Our starting design is a 126-residue nanobody, and its target is a phage tail protein from Chromobacterium, possibly just one domain of it. It sits against a helical face of the target, using all three of its binding loops, the CDRs.

The target sequence: MNQTVKLTSAITLNGVKTDTMTMREPTVGDQLSARKVAGADDGEYELHMFASVLGCAPSDLHQLTMFDYAELQKAWFRLVSRDESAGGEPR

The starting nanobody: QVQLVESGGGLVQAGGSLRLSCAASGNDFSMKLVGWYRQTPGSQRELVATIMIFGGSDAGNTNYVDSVKGRFTISGDNAKNTVYLQMSSLKPEDTAVYYCNLKAMKPGRLELYDYWGQGTQVTVSS

Folding the sequences together gives this model.
């Protein structure tokens, strides 16, 4: 399951202007790696988690406006709050 | 610690209406998914409706199971930290215990919180 985010202000990734980012579902491995780097710093942890699932470097995300960063936080919530029974799937 | 208090259940004749309320105390989350579920004895708890709310908005993205579309409406009242399920054109098959579920998250914390209410009985007589 993916979440696509349209940025209101494009950022540069590897020399290319980008206004659309796709967030994949996070894994336990992502969590462990991000927490290892961030330690107890929750902001650094979040930044590393987002970078992992977006497929970019944490420093790339420094280019985001605070508005666009909040849209990434919403996309993350959509990914992790998903109930397997939601959307009418047979049980 | 968040507590969910459901209210508005009861006995109603077929074709009638009820409004269920789910009030959350101690809620300071800016990202919320509130769901109404229902369960009859011997069956699994089934989803009825959801509303996803960001920030202080009363409006949110809603979803309904097919069996209640057009009859039930989920809505929020941010000032009261309350989500409602307006049930209309009630049928005997709507008889169940209705549960409120809150999934929530704070920005900057990637921990998903998951809370359940104790349930409220809805009984629709023919």
């Amino acid at each position: 399951m993916n979440q696509t985010v349209k940025l209101t202000s494009a950022i540069t990734l590897n020399g290319v202007k980008t206004d659309t980012m796709t967030m994949r579902e996070p894994t336990v491995g992502d969590q462990l790696s991000a927490r290892k780097v961030a330690g107890a710093d929750d902001g650094e942890y979040e930044l590393h988690m987002f970078a992992s699932v977006l497929g970019c470097a944490p420093s790339d995300l420094h280019q985001l406006t605070m508005f666009d960063y909040a849209e990434l936080q919403k996309a993350w919530f959509r990914l992790v709050s998903r109930d397997e029974s939601a959307g009418g799937e047979p049980r | 610690q968040v507590q969910l208090v459901e209210s508005g259940g009861g006995l109603v004749q077929a074709g009638g209406s009820l409004r269920l309320s789910c009030a959350a105390s101690g809620n300071d989350f800016s990202m919320k998914l509130v769901g109404w579920y229902r369960q009859t004895p011997g069956s699994q708890r089934e989803l009825v409706a959801t509303i996803m709310i960001f920030g202080g908005s009363d409006a949110g993205n809603t979803n309904y199971v097919d069996s209640v579309k057009g009859r039930f409406t989920i809505s929020g009242d941010n000032a009261k930290n309350t989500v409602y399920l307006q049930m209309s054109s009630l049928k005997p098959e709507d008889t169940a215990v209705y549960y409120c579920n809150l999934k929530a998250m704070k920005p900057g914390r990637l921990e998903l919180y998951d809370y359940w209410g104790q349930g409220t009985q809805v009984t629709v007589s023919s």

Numbering runs sequentially along each chain, not by an antibody scheme. Every structure and every change in binding here is computed, not measured.

The binder's Met31, Leu33, Met52, Phe54, Met105 and Leu112 gather around the target's Phe77. Further along the surface, the binder's Leu110 rests among the target's Tyr45, Glu46, Met49 and Trp76. Each mutant is built on, and compared with, the best design so far, which we call the template.

We begin with methionine 52 to glutamine and phenylalanine 54 to glutamine, and predicted affinity falls sharply. Both CDR2 residues originally lie against the target's Phe77 and Arg78, but the mutant finds no reliable pose. Two polar amides probably make poor cover for an aromatic ring. We keep the starting design.

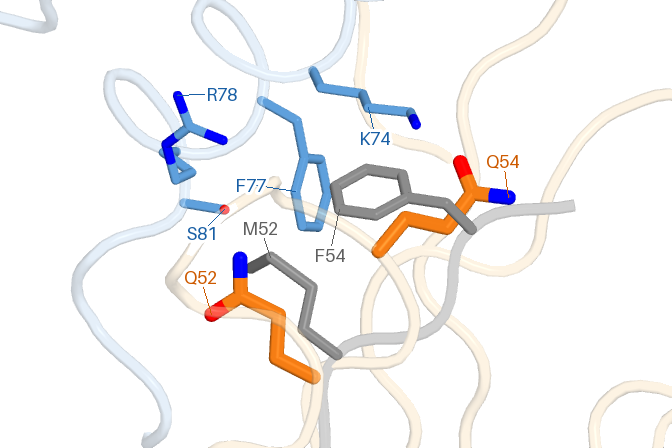
Glutamine substitutions at binder positions 52 and 54 near the target's Lys74, Phe77 and Arg78, with old side chains gray, new ones orange and target residues blue. In every panel, a dashed line is a polar contact in that particular model; the discussion ignores those that don't recur across predictions.

Here is the binder carrying methionine 52 to glutamate and arginine 109 to serine, which is predicted to outperform the template. Glu52 gives up the target's Phe77 but forms a salt bridge with its Arg78, a plausible source of the gain. Ser109, like the arginine, only grazes the target. The pose shifts, and this becomes our template.

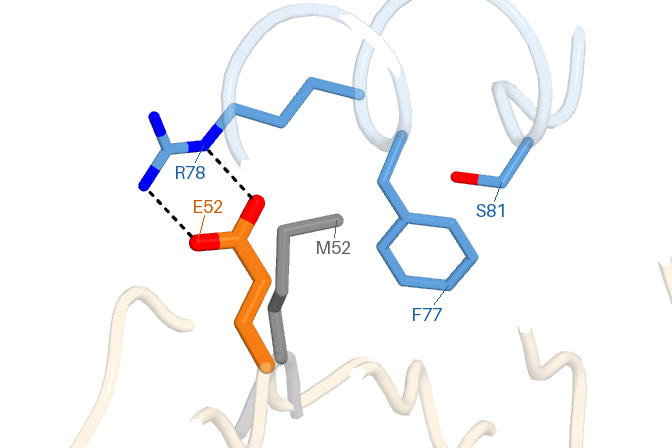
Methionine 52 to glutamate, with the target's Phe77, Arg78 and Ser81.

The mutant bearing methionine 31 to arginine and lysine 32 to leucine is expected to engage far less tightly. Arg31 hydrogen-bonds to the target's Gln73 but leaves Lys74, perhaps because like charges repel. Position 32 stays peripheral, and the binder's Gly108 loses its backbone hydrogen bond to the target's Glu46. We keep neither substitution.

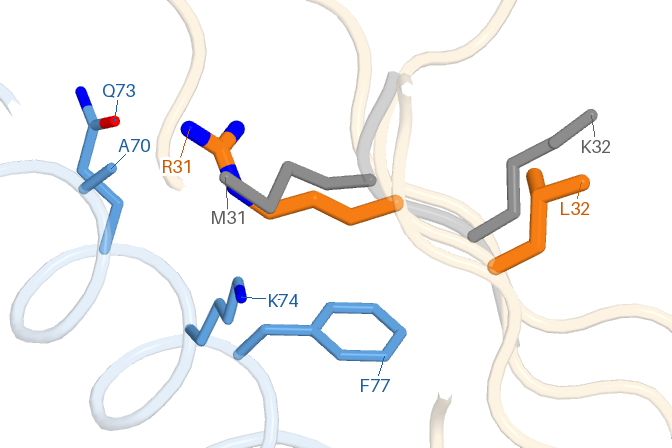
Methionine 31 to arginine and lysine 32 to leucine, with the target's Gln73, Lys74 and Phe77.

As a result of glutamate 52 to arginine and serine 109 to lysine, computed affinity decreases. The pose moves, and although Lys109 pairs with the target's Asp42, the salt bridge to its Arg78 is gone. Placing arginine against arginine may cost more than the new pair returns. The template stands.

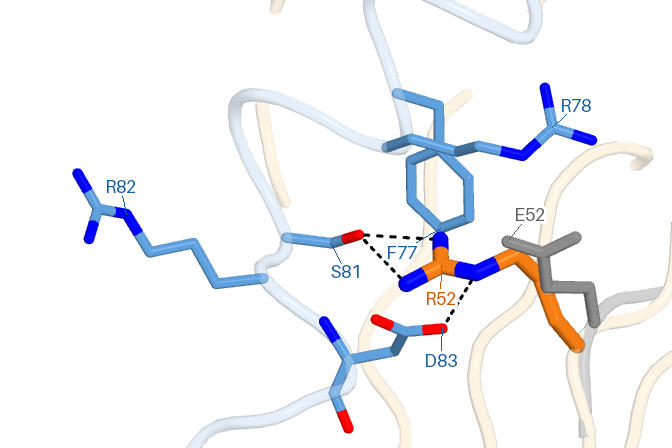
Glutamate 52 to arginine, with the target's Phe77, Arg78 and Ser81.

Next comes phenylalanine 54 to tyrosine with leucine 112 to tyrosine, which outperforms the template in the prediction. Tyr54 keeps the contacts with the target's Lys74 and Phe77. Where Leu112 reaches only the target's Val80, Tyr112 also covers Phe77 and Ser81. The broader ring may be what helps, and both tyrosines go forward.

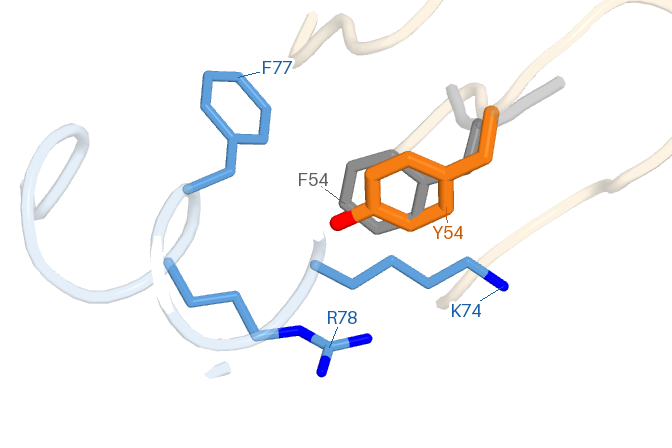
Phenylalanine 54 to tyrosine, with the target's Lys74, Phe77 and Arg78.

The binder with glutamate 52 to serine and tyrosine 112 to leucine is predicted to bind much more weakly. Leu112 touches the same residues as the tyrosine, but Ser52 trades salt bridges with the target's Arg78 and Arg91 for a hydrogen bond to Asp83, and the pose shifts. Lost charge pairing is a likely cause. The template is unchanged.

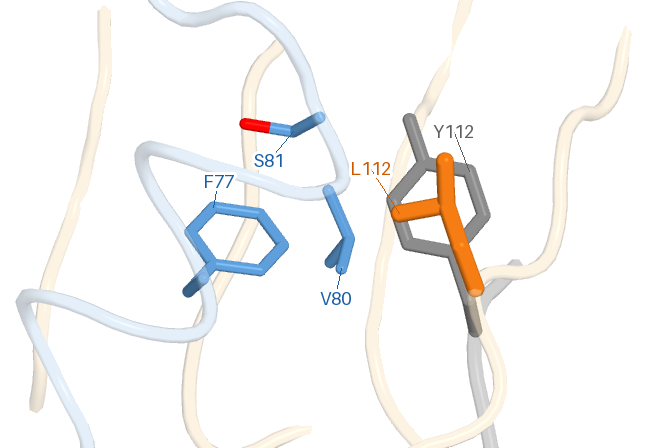
Tyrosine 112 to leucine, with the target's Phe77, Val80 and Ser81.

With methionine 31 to glutamine and threonine 50 to isoleucine, modelled affinity drops steeply. Met31 spans the target's Gln73, Lys74 and Phe77, whereas the more polar Gln31 holds only Phe77. Position 50 makes no lasting contact either way. The binder's Tyr37 also loses its hydrogen bond to the target's Asp83, and we set this mutant aside.

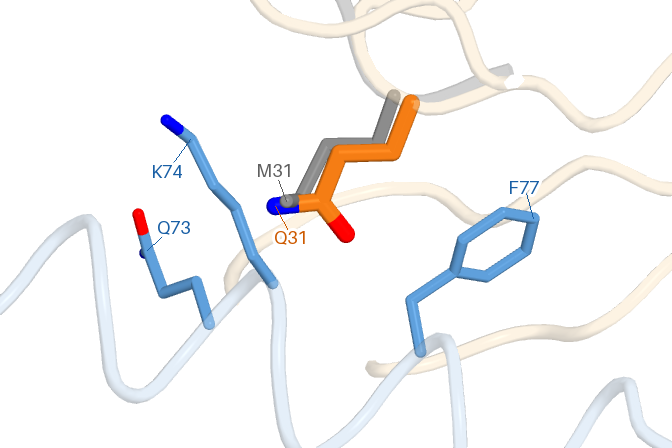
Methionine 31 to glutamine, with the target's Gln73, Lys74 and Phe77.

Now take leucine 33 to alanine with leucine 110 to glutamate, which is predicted to fall far short of the template. No dependable pose emerges. Alanine shortens a side chain that lies on the target's Phe77, while glutamate brings negative charge to a largely hydrophobic pocket beside its Glu46. Either could be responsible, and both leucines stay.

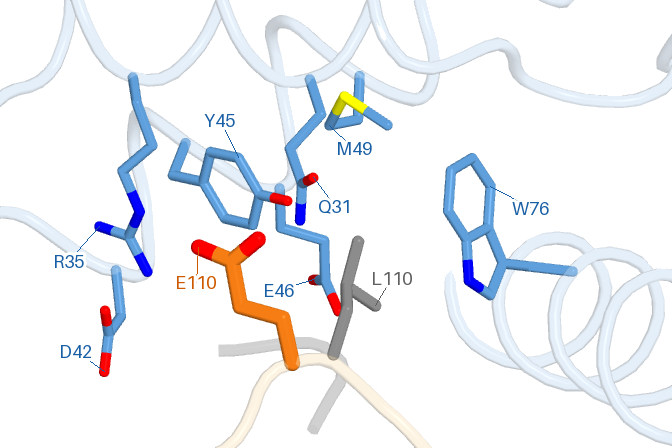
Leucine 110 to glutamate, overlaid on the template's pose, with the target's Tyr45, Glu46, Met49 and Trp76.

The mutant bearing glutamate 52 to tryptophan and leucine 110 to tyrosine is expected to engage far less tightly. Again the placement is uncertain. Tryptophan cannot form the glutamate's salt bridges, and tyrosine may be too bulky for the pocket that leucine fills. We retain the template.

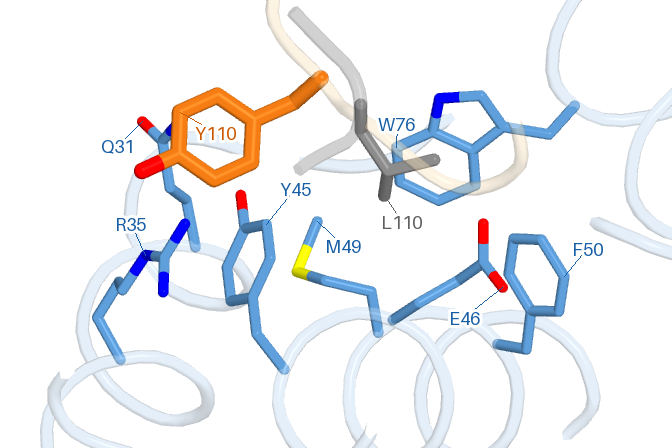
Leucine 110 to tyrosine, overlaid on the template's pose, with the target's Tyr45, Met49, Phe50 and Trp76.

As a result of methionine 105 to leucine and glycine 108 to histidine, predicted affinity increases. Leu105 sits on the target's Trp76 and Phe77, just as methionine does. His108 preserves the backbone hydrogen bond to the target's Glu46, adds another to that residue, and leans on Asp42. This acidic patch seems to suit a hydrogen-bond donor, and we adopt both substitutions.

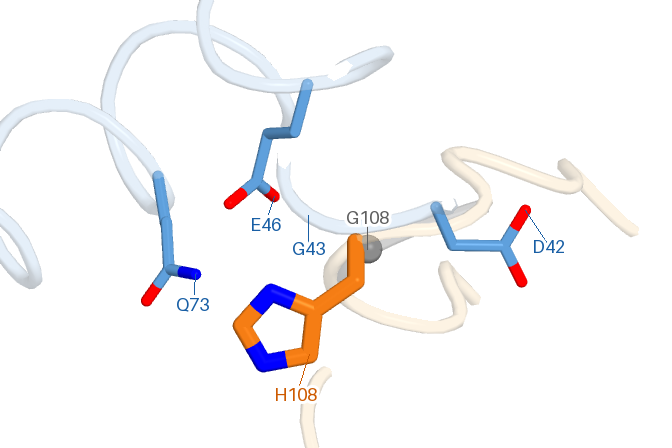
Glycine 108 to histidine, with the target's Asp42, Gly43 and Glu46.

Here we have lysine 32 to threonine and glutamate 52 to arginine, a mutant that underperforms the template in the model. Position 32 still only brushes the target's Phe77. Arg52 hydrogen-bonds to the target's Ser81, which apparently does not make up for the lost salt bridge with Arg78. Neither is kept.

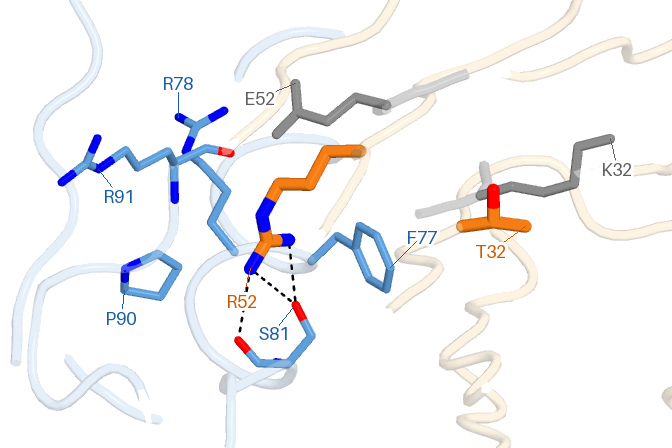
Glutamate 52 to arginine and lysine 32 to threonine, with the target's Phe77, Arg78 and Ser81.

The binder bearing methionine 31 to leucine and serine 109 to histidine is predicted to bind much less tightly. Leu31 keeps methionine's partners, and His109 adds a hydrogen bond to the target's Asp42. The binder's Leu105 slips off the target's Trp76, but the contacts hardly explain so large a drop. The template stays.

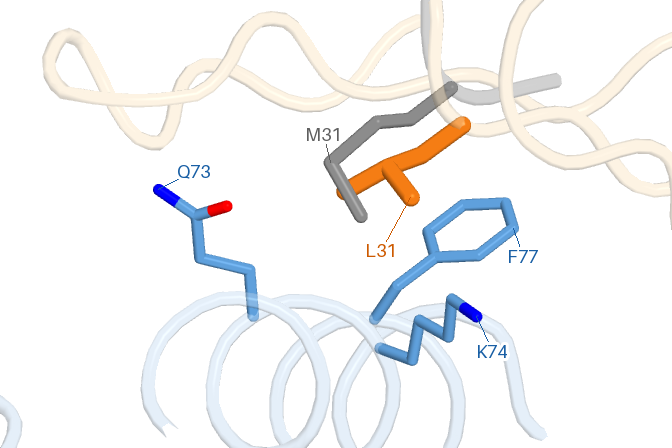
Methionine 31 to leucine, with the target's Gln73, Lys74 and Phe77.

After lysine 32 to arginine and serine 109 to asparagine, computed affinity falls a long way. In the template, Lys32 skims the target's Phe77 and Ser109 rests on its Asp42. The mutant has no trustworthy pose, so contacts cannot tell us why such modest changes cost so much. We discard them.

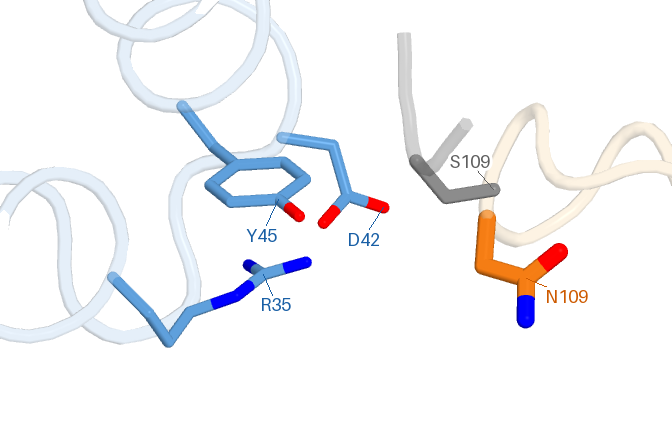
Serine 109 to asparagine, overlaid on the template's pose, with the target's Arg35, Asp42 and Tyr45.

Consider glutamate 52 to aspartate with proline 107 to leucine, which roughly matches the template in predicted binding. The shorter acid pairs with the target's Arg91 in place of Arg78, suggesting that either arginine can serve. Leu107 settles against the target's Gln73, while the binder's His108 loses its backbone bond to Glu46. With no clear gain, the template remains.

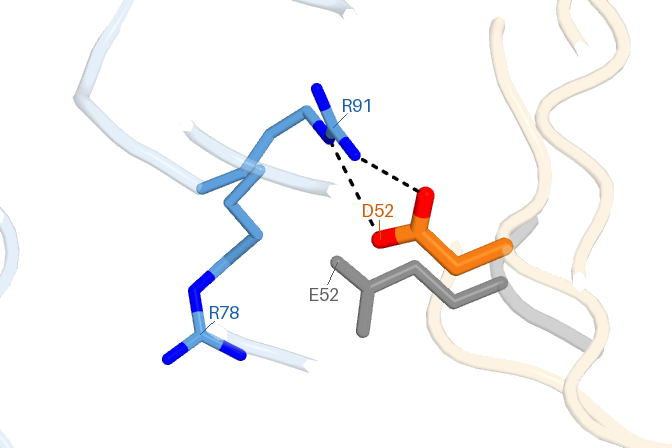
Glutamate 52 to aspartate, with the target's Arg78 and Arg91.

The mutant with tyrosine 112 to isoleucine and tyrosine 115 to glutamine is expected to engage far more weakly. Ile112 keeps the target's Phe77 and Val80 but no longer reaches Ser81. Position 115 has no stable target contact in either form, though it might support the loop. Both tyrosines stay.

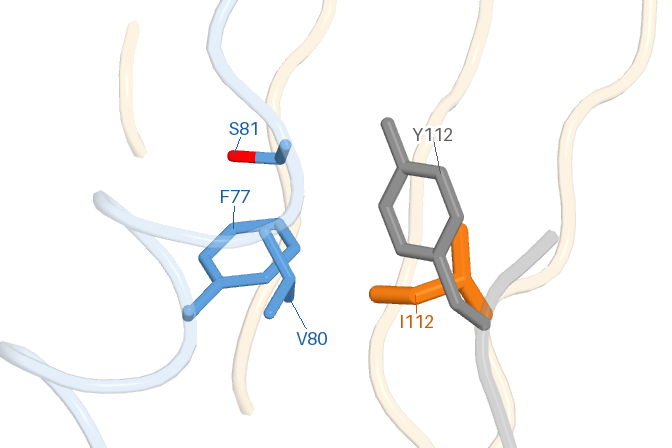
Tyrosine 112 to isoleucine, with the target's Phe77, Val80 and Ser81.

As a result of alanine 104 to leucine and aspartate 114 to tryptophan, predicted affinity decreases. Position 104 remains marginal, and Trp114 gains contact with the target's terminal Arg91. Meanwhile the binder's Leu110 loses the target's Phe50, so contact with the tail may come at the pocket's expense. We keep the template.

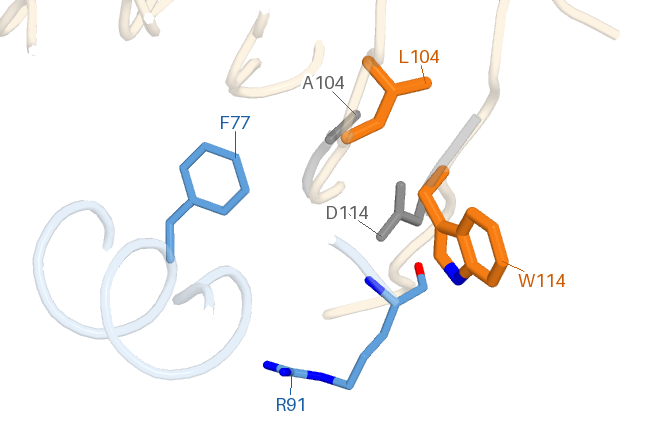
Aspartate 114 to tryptophan and alanine 104 to leucine, with the target's Phe77 and Arg91.

Here is serine 109 to alanine with tyrosine 112 to histidine, which is predicted to underperform the template badly. Ala109 still rests on the target's Asp42, but His112 holds only Val80, letting go of Phe77 and Ser81. The smaller, more polar ring probably covers this patch less well, and we keep neither change.

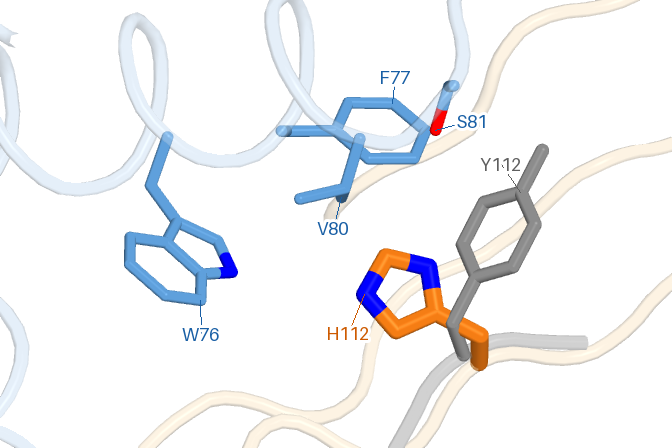
Tyrosine 112 to histidine, with the target's Phe77, Val80 and Ser81.

The best design overall therefore carries Glu52, Tyr54, Leu105, His108, Ser109 and Tyr112. It is predicted to bind far better than the start, with a confidently modelled interface.

Its sequence: QVQLVESGGGLVQAGGSLRLSCAASGNDFSMKLVGWYRQTPGSQRELVATIEIYGGSDAGNTNYVDSVKGRFTISGDNAKNTVYLQMSSLKPEDTAVYYCNLKALKPHSLEYYDYWGQGTQVTVSS

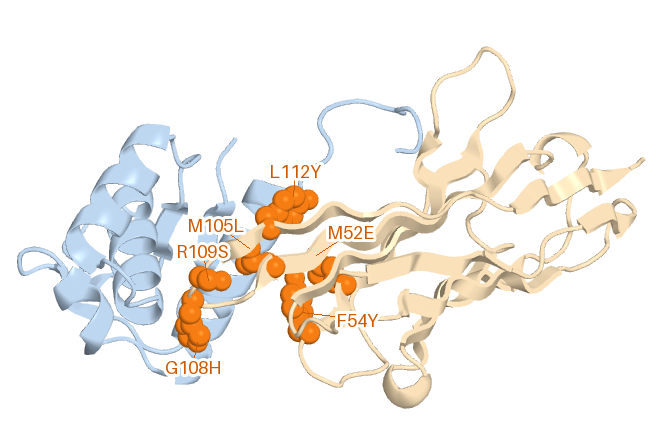
The final complex, with the target pale blue, the binder pale orange and side chains that differ from the start as orange spheres.

So what does this target want? Substitutions came in pairs, so any single residue's role is an inference. The predictions favor hydrophobic and aromatic cover around the target's Phe77, supplied by the binder's Met31, Leu33, Tyr54, Leu105 and Tyr112, with leucine at 110 in the pocket by the target's Met49 and Trp76. At the edges they favor polar partners: an acid at binder position 52 for the target's Arg78 or Arg91, and histidine at 108, next to serine at 109, for its Asp42 and Glu46.

They argue against giving up the acid at 52, putting a charged or bulky residue at 110, shrinking Tyr112, or replacing Met31. They also warn against trusting a new hydrogen bond or salt bridge on its own, since several mutants gain one and are still predicted to bind less well.